# Substitutions in a minibinder against a streptococcal Rgg protein

The starting design was a 90-residue minibinder with three helices and a C-terminal loop, set against the HTH-type transcriptional regulator Rgg C-terminal domain-containing protein of Streptococcus himalayensis.

Target sequence: MDFLYNYLFSIEHWGNYELRLFSSCTPFLSPKLYSQYATEMLEHVDTQNALESHSTFIHNILLNGFFLCIEKDNLKLARYFDEKIQEHFYKENETYLRTVYLFAKGMFVYKFEDQTQGKSLMTKALSIFDILACKDSLCYYQEAMKELLTKD

Starting design: SRRIYFLFFLALMIIAERYVKKTFKSKSKEERKEEAKDALKEAEELLDEIKKVAKDDPDPEAYEELLEIYENMKEYFENGEIVLPINFPN

Binder helices 1 and 3 lay on a largely nonpolar surface around target L21, C25 and F28, while helix 2 reached target E143 and E147. The C-terminal loop ran along target F67, Y140 and Y141, making backbone hydrogen bonds to both tyrosines.

Each reported effect rests on a computed assessment of a predicted structure, and nothing was measured. Every variant was made by substitution in the best binder so far, called the reference.

## 1. K to R at position 29

The first variant changed K to R at position 29, in helix 2, where the lysine only grazed target E147. The resulting complex was predicted to be about as tight as that of the reference, which was kept. The arginine formed a salt bridge with target E147, but such pairs compete with water, which may explain the lack of benefit.

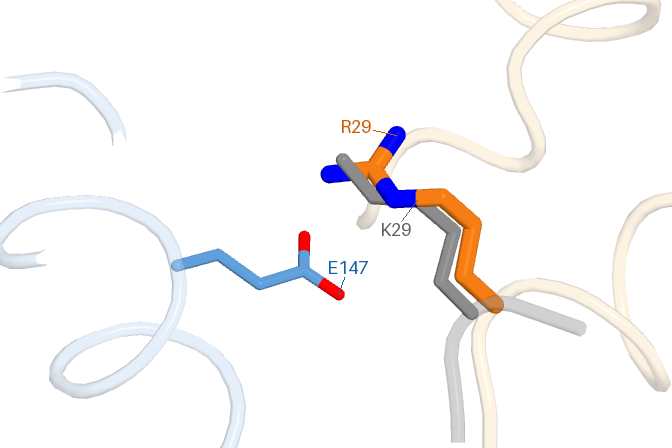
K to R at position 29, with the old side chain in gray, the new one in orange and target E147 in blue. Here and below, any dashes link polar atoms that lie close in one sampled model; the text follows the consensus of the predictions, so the two can differ.

## 2. M to V at position 13

Binder M13, in helix 1, rested against target L21 and C25. Engineered into the reference, M to V at position 13 loosened predicted binding and was discarded. The variant could not be placed reliably on the target. Valine is shorter than methionine and branches near the backbone, so it may have lacked reach while also suiting the helix less well.

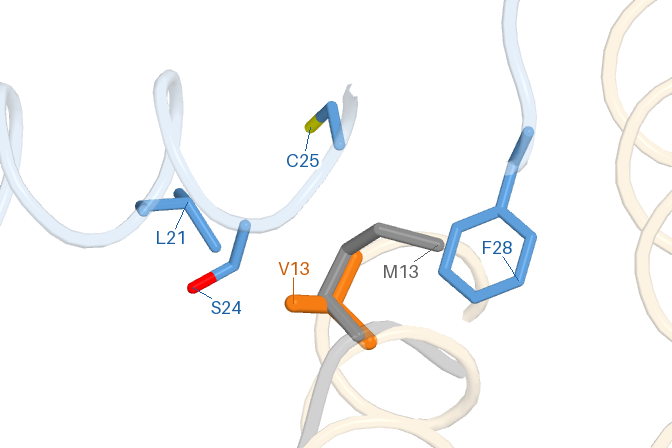
M to V at position 13, with target L21, S24, C25 and F28.

## 3. Positions 32 and 73

This variant combined R to N at position 32 with M to L at position 73. The arginine, in helix 2, had formed salt bridges with target E143 and E147, and the methionine, in helix 3, had touched target F28. Under these substitutions, the modelled interaction was disfavoured, and the reference stood. No dependable pose emerged. Asparagine cannot supply the lost charge, although the leucine's different shape could also have contributed.

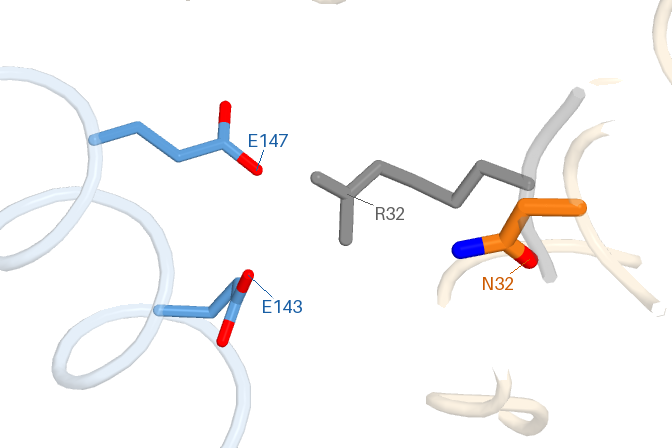
R to N at position 32, with target E143 and E147 and the variant laid onto the earlier pose.

## 4. Positions 9, 17 and 82

The substitutions were F to P at position 9, E to L at position 17 and I to M at position 82. In helix 1, the phenylalanine had contacted target C25 and the glutamate had paired with target R20. The loop isoleucine had lain against target Y140, E143, A144 and E147.

What the set did was reduce predicted binding, and it was dropped. The arrangement of the complex was uncertain. Proline, which breaks helical hydrogen bonding, was a plausible cause but was not tested alone.

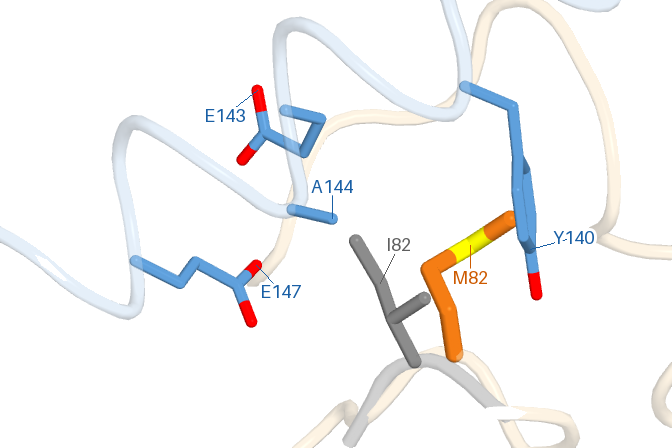
I to M at position 82, laid onto the earlier pose, with target Y140, E143, A144 and E147.

## 5. Positions 6 and 83

Here F to V at position 6 accompanied V to E at position 83. The phenylalanine, in helix 1, had touched target L8, and the loop valine had met target P27 while its backbone bonded to target Y140. The pair produced weaker predicted binding and was not kept. No trustworthy structure was available to explain this, though reduced nonpolar bulk and a charge beside target P27 were both possible costs.

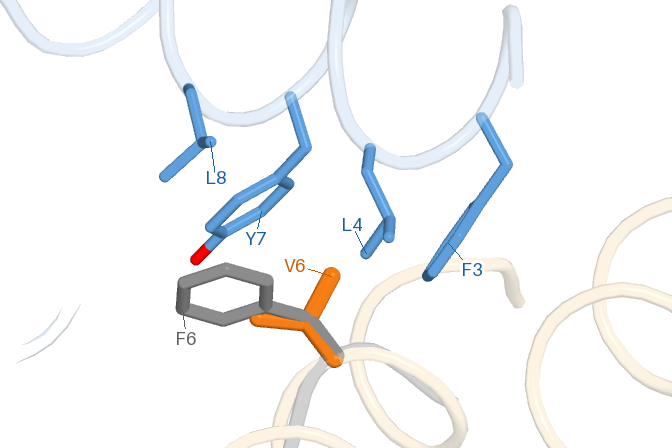
F to V at position 6, laid onto the earlier pose, with target F3, L4, Y7 and L8.

## 6. Positions 6, 27 and 82

This variant carried F to Y at position 6, K to M at position 27 and I to V at position 82. The phenylalanine had contacted target L8, the loop lysine had brushed target E143, and the isoleucine had leaned on the target helix from Y140 to E147. The modelled complex was likely no different in strength, so the reference remained.

The binder nevertheless shifted. Its new tyrosine met target Y37, while the methionine and valine held no steady contact. Binder F24 lost its packing, but binder L7 and I14 found target L8 and L4, respectively, so gains may have offset losses.

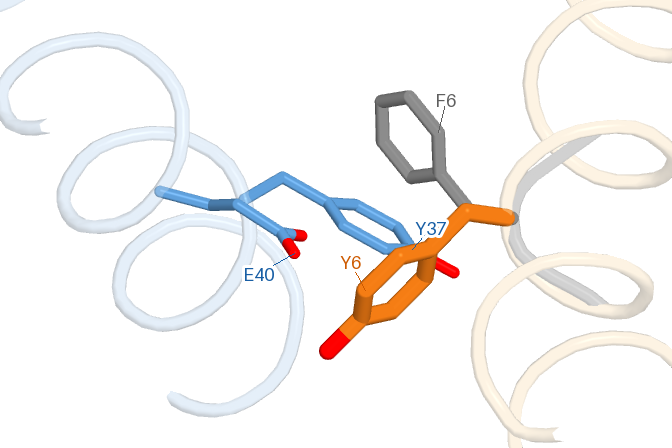
F to Y at position 6, with target Y37 and E40 and the old binder laid onto the new pose.

## 7. Positions 6 and 81

Next came F to I at position 6 with E to K at position 81. The phenylalanine had rested on target L8, and the loop glutamate had sat near the like charge of target E147. In this variant, the predicted interaction was favoured, and it became the reference.

The isoleucine packed against target Y7, and the lysine formed a salt bridge with target E71, although it lay near target K151. Elsewhere, binder E65 gained target L4 and binder F24 left target Y140. Exchanging a repulsion for an attraction plausibly helped, but the two substitutions were not separated.

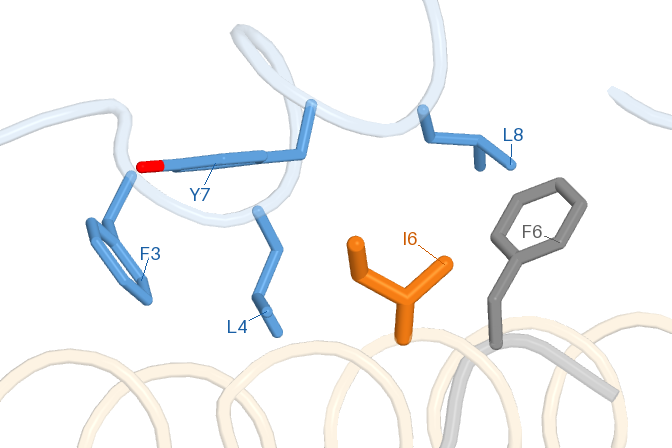
F to I at position 6, with target F3, L4, Y7 and L8.

## 8. Positions 28, 66 and 82

The substitutions were S to D at position 28, L to M at position 66 and I to L at position 82. The loop serine had skimmed target E143, the helix 3 leucine had lacked a steady target partner, and the isoleucine had contacted target Y140, E143 and A144. Built into the reference, the three loosened computed binding and were set aside.

The pose shifted, leaving binder L82 only grazing target Y140. Binder V83 lost its packing and backbone hydrogen bond, and binder R32 lost its bridge to target E147. Neither the aspartate nor the methionine made steady contact, although added negative charge near this acidic helix might have promoted the shift.

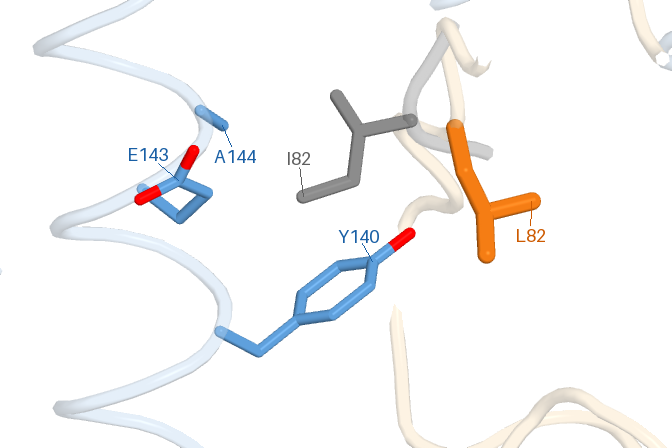
I to L at position 82, with target Y140, E143 and A144.

## 9. P to S at position 85

Binder P85, in the C-terminal loop, sat against target N64 and F67. Changing P to S at position 85 essentially left predicted binding as it was, and proline was retained. The serine hydrogen-bonded to target N64 and, through its backbone, to target Y140, while binder K81 lost its salt bridge. New polar contacts apparently balanced what was given up.

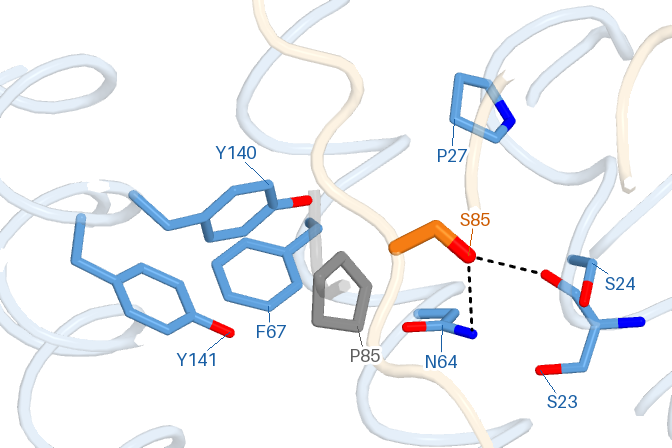
P to S at position 85, with target residues including N64, F67, Y140 and Y141.

## 10. E to S at position 17

Binder E17, in helix 1, paired with target R20 and touched target L21 and S24. Substituting E to S at position 17 produced roughly unaltered binding in the prediction, so the reference stayed. The serine made only glancing contacts, and the binder moved, bringing its V20 onto target F28. The bridge to target R20 thus seemed dispensable.

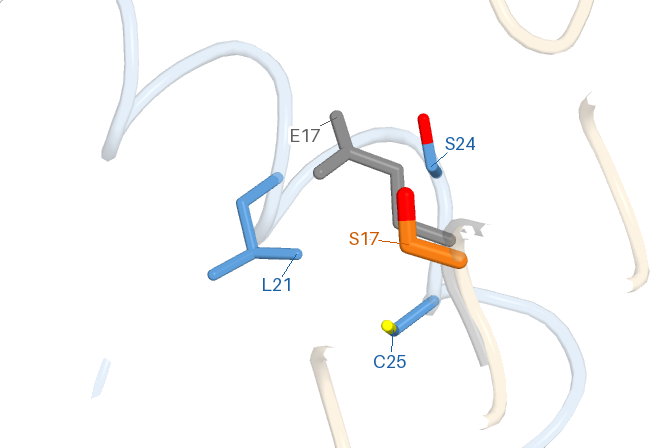
E to S at position 17, with target L21, S24 and C25 and the old binder laid onto the new pose.

## 11. Positions 62 and 72

Helix 3 received A to W at position 62 and N to I at position 72. The alanine had touched target F3, and the asparagine had packed against target F28 and hydrogen-bonded to its backbone. The complex was predicted to be looser than with the reference, and the pair was rejected.

In a shifted pose, the tryptophan found no steady partner, and the isoleucine kept the packing without the hydrogen bond. Either excess bulk or the missing bond could have been responsible.

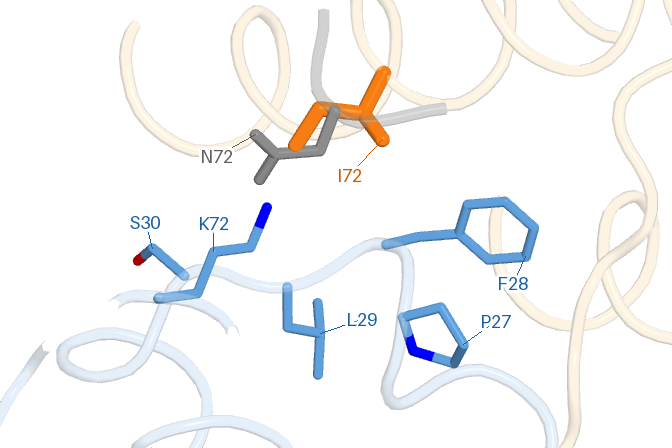
N to I at position 72, with target P27, F28, L29, S30 and K72.

## 12. Positions 72, 81 and 83

This variant joined N to Y at position 72, K to I at position 81 and V to L at position 83. The old residues had supplied, respectively, the hydrogen bond to target F28, the salt bridge with target E71 and contacts with target P27 and Y140. Introduced together, the substitutions greatly loosened predicted binding, and none was kept. No reliable pose was found, but losing two polar interactions while enlarging two side chains may have spoiled the fit.

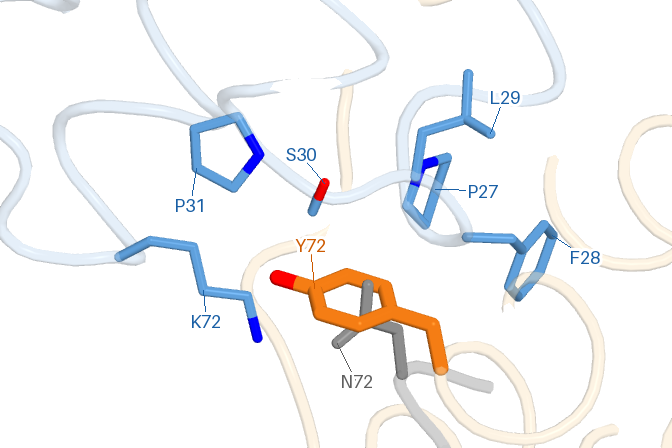
N to Y at position 72, with target P27 through P31 and target K72.

## 13. Positions 9, 65 and 76

The substitutions were F to A at position 9, E to R at position 65 and Y to W at position 76. The phenylalanine had touched target L4. In helix 3, the glutamate had contacted target L4 and L33, bonding to the former's backbone, and the tyrosine had covered target P27 and F28.

Under this variant, the computed interaction was strongly disfavoured, and the reference held. The new contacts could not be established. Arginine cannot replace glutamate as a hydrogen bond acceptor, but either aromatic replacement might have mattered as much.

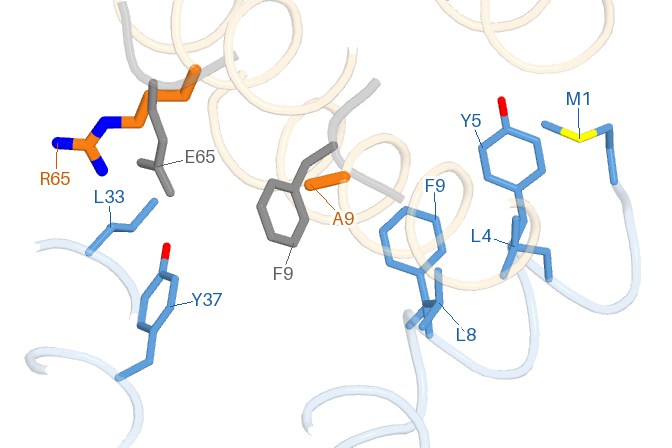
E to R at position 65 and F to A at position 9, with target residues including M1, L4 and L33.

## 14. Positions 13, 76 and 84

Here M to I at position 13 came with Y to R at position 76 and L to R at position 84. The methionine had contacted target L21, F22 and C25, and the tyrosine target P27 and F28. The loop leucine had nestled among target F67, M107, Y140, Y141 and A144.

What these did was sharply reduce predicted binding, so they were discarded. The binder's placement was unresolved. Burying charge at two largely nonpolar sites was probably costly, and isoleucine shared the branching of the valine tried earlier at position 13.

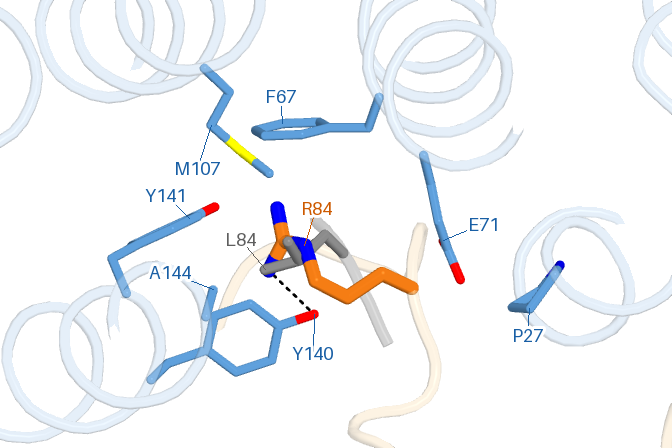
L to R at position 84, with target residues including F67, M107, Y140, Y141 and A144.

## 15. I to L at position 82

The substitution I to L at position 82 was now made alone, where the isoleucine touched target Y140, E143 and A144. It produced tighter predicted binding and was carried forward. Leucine kept those partners and also reached target E147, perhaps because branching farther from the backbone fitted this helix face better. The loss in variant 8 therefore probably arose from the accompanying substitutions or from the combination.

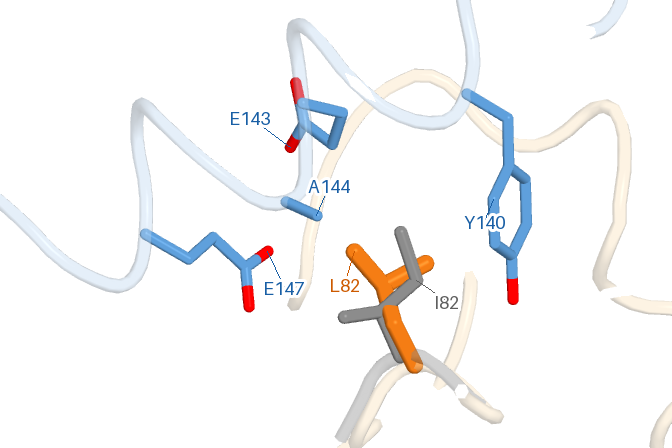
I to L at position 82, with target Y140, E143, A144 and E147.

## 16. Positions 16, 23 and 86

This variant carried A to G at position 16, T to A at position 23 and I to A at position 86. In helix 1, the alanine had touched target F28 and the threonine had made no steady target contact. The loop isoleucine had packed against target Y140 and Y141, its backbone bonding to the latter. The complex was predicted to be far tighter, and the variant became the reference.

Binder A86 preserved the isoleucine's contacts, while binder G16 and A23 only brushed the target. Binder I6, M13 and V20 gained packing against target F3, L29 and F28, respectively. Smaller side chains may have let helix 1 settle closer, though no single substitution could be credited.

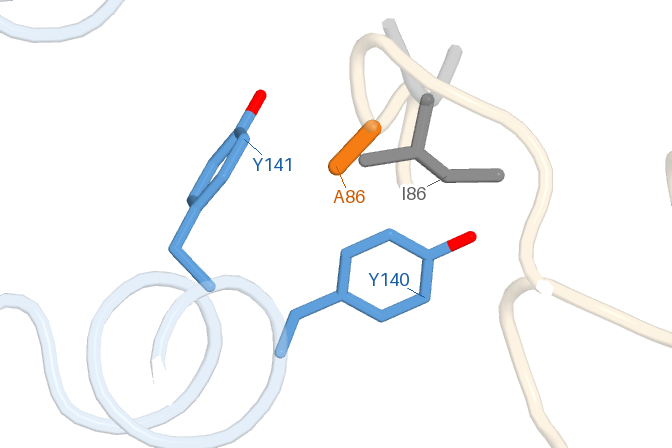
I to A at position 86, with target Y140 and Y141.

## 17. M to Q at position 73

Binder M73, in helix 3, lay against target F28. Engineered into the reference, M to Q at position 73 loosened modelled binding and was not adopted. Glutamine touched the same ring, so the contacts alone did not explain the loss. Its polar amide probably suited that surface less well than methionine did.

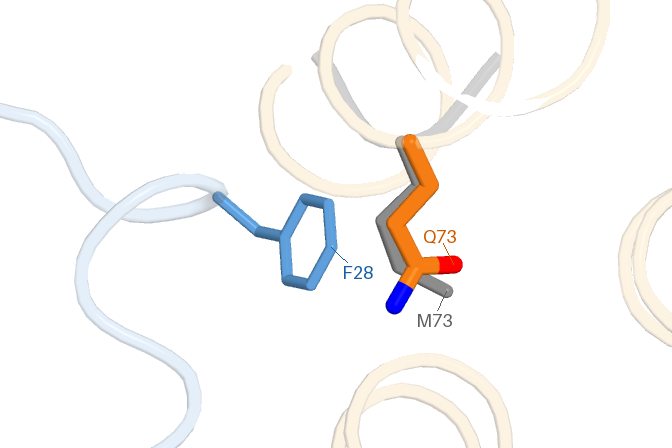
M to Q at position 73, with target F28.

## What the target wants from a binder

The best design was variant 16, predicted to bind far better than the start. It carried I6, G16, A23, K81, L82 and A86.

Final design: SRRIYILFFLALMIIGERYVKKAFKSKSKEERKEEAKDALKEAEELLDEIKKVAKDDPDPEAYEELLEIYENMKEYFENGKLVLPANFPN

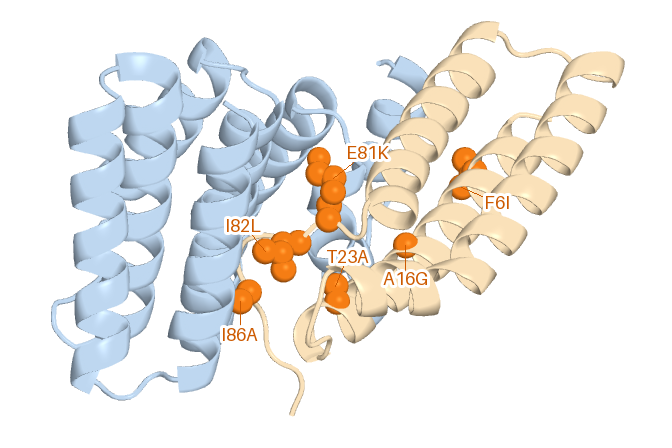
The final complex, with the target in pale blue, the binder in pale orange and side chains that differ from the start as orange spheres.

The predictions favoured nonpolar packing over target L21, C25, P27, F28 and L29, supplied by binder M13, V20, I69, M73, Y76 and F77. Single substitutions supported methionine over valine at position 13 and over glutamine at position 73. The best design also placed binder I6 and F9 against the target's N-terminal helix, and kept binder E65 and N72 as hydrogen bond partners for the target backbone.

In the binder's loop, the favoured pattern was leucine at position 82, nonpolar residues at 83 and 84, and backbone hydrogen bonds to target Y140 and Y141. Positive charges at binder positions 32 and 81 and small residues at 16, 23 and 86 completed it, although their support came from combined substitutions. The changes tried alone at positions 17, 29 and 85 made little predicted difference.

Less certainly, because they were tested in groups, the predictions argued against proline within helix 1, charge at binder positions 76, 83 and 84, and replacing the side chains that hydrogen-bonded to the target backbone.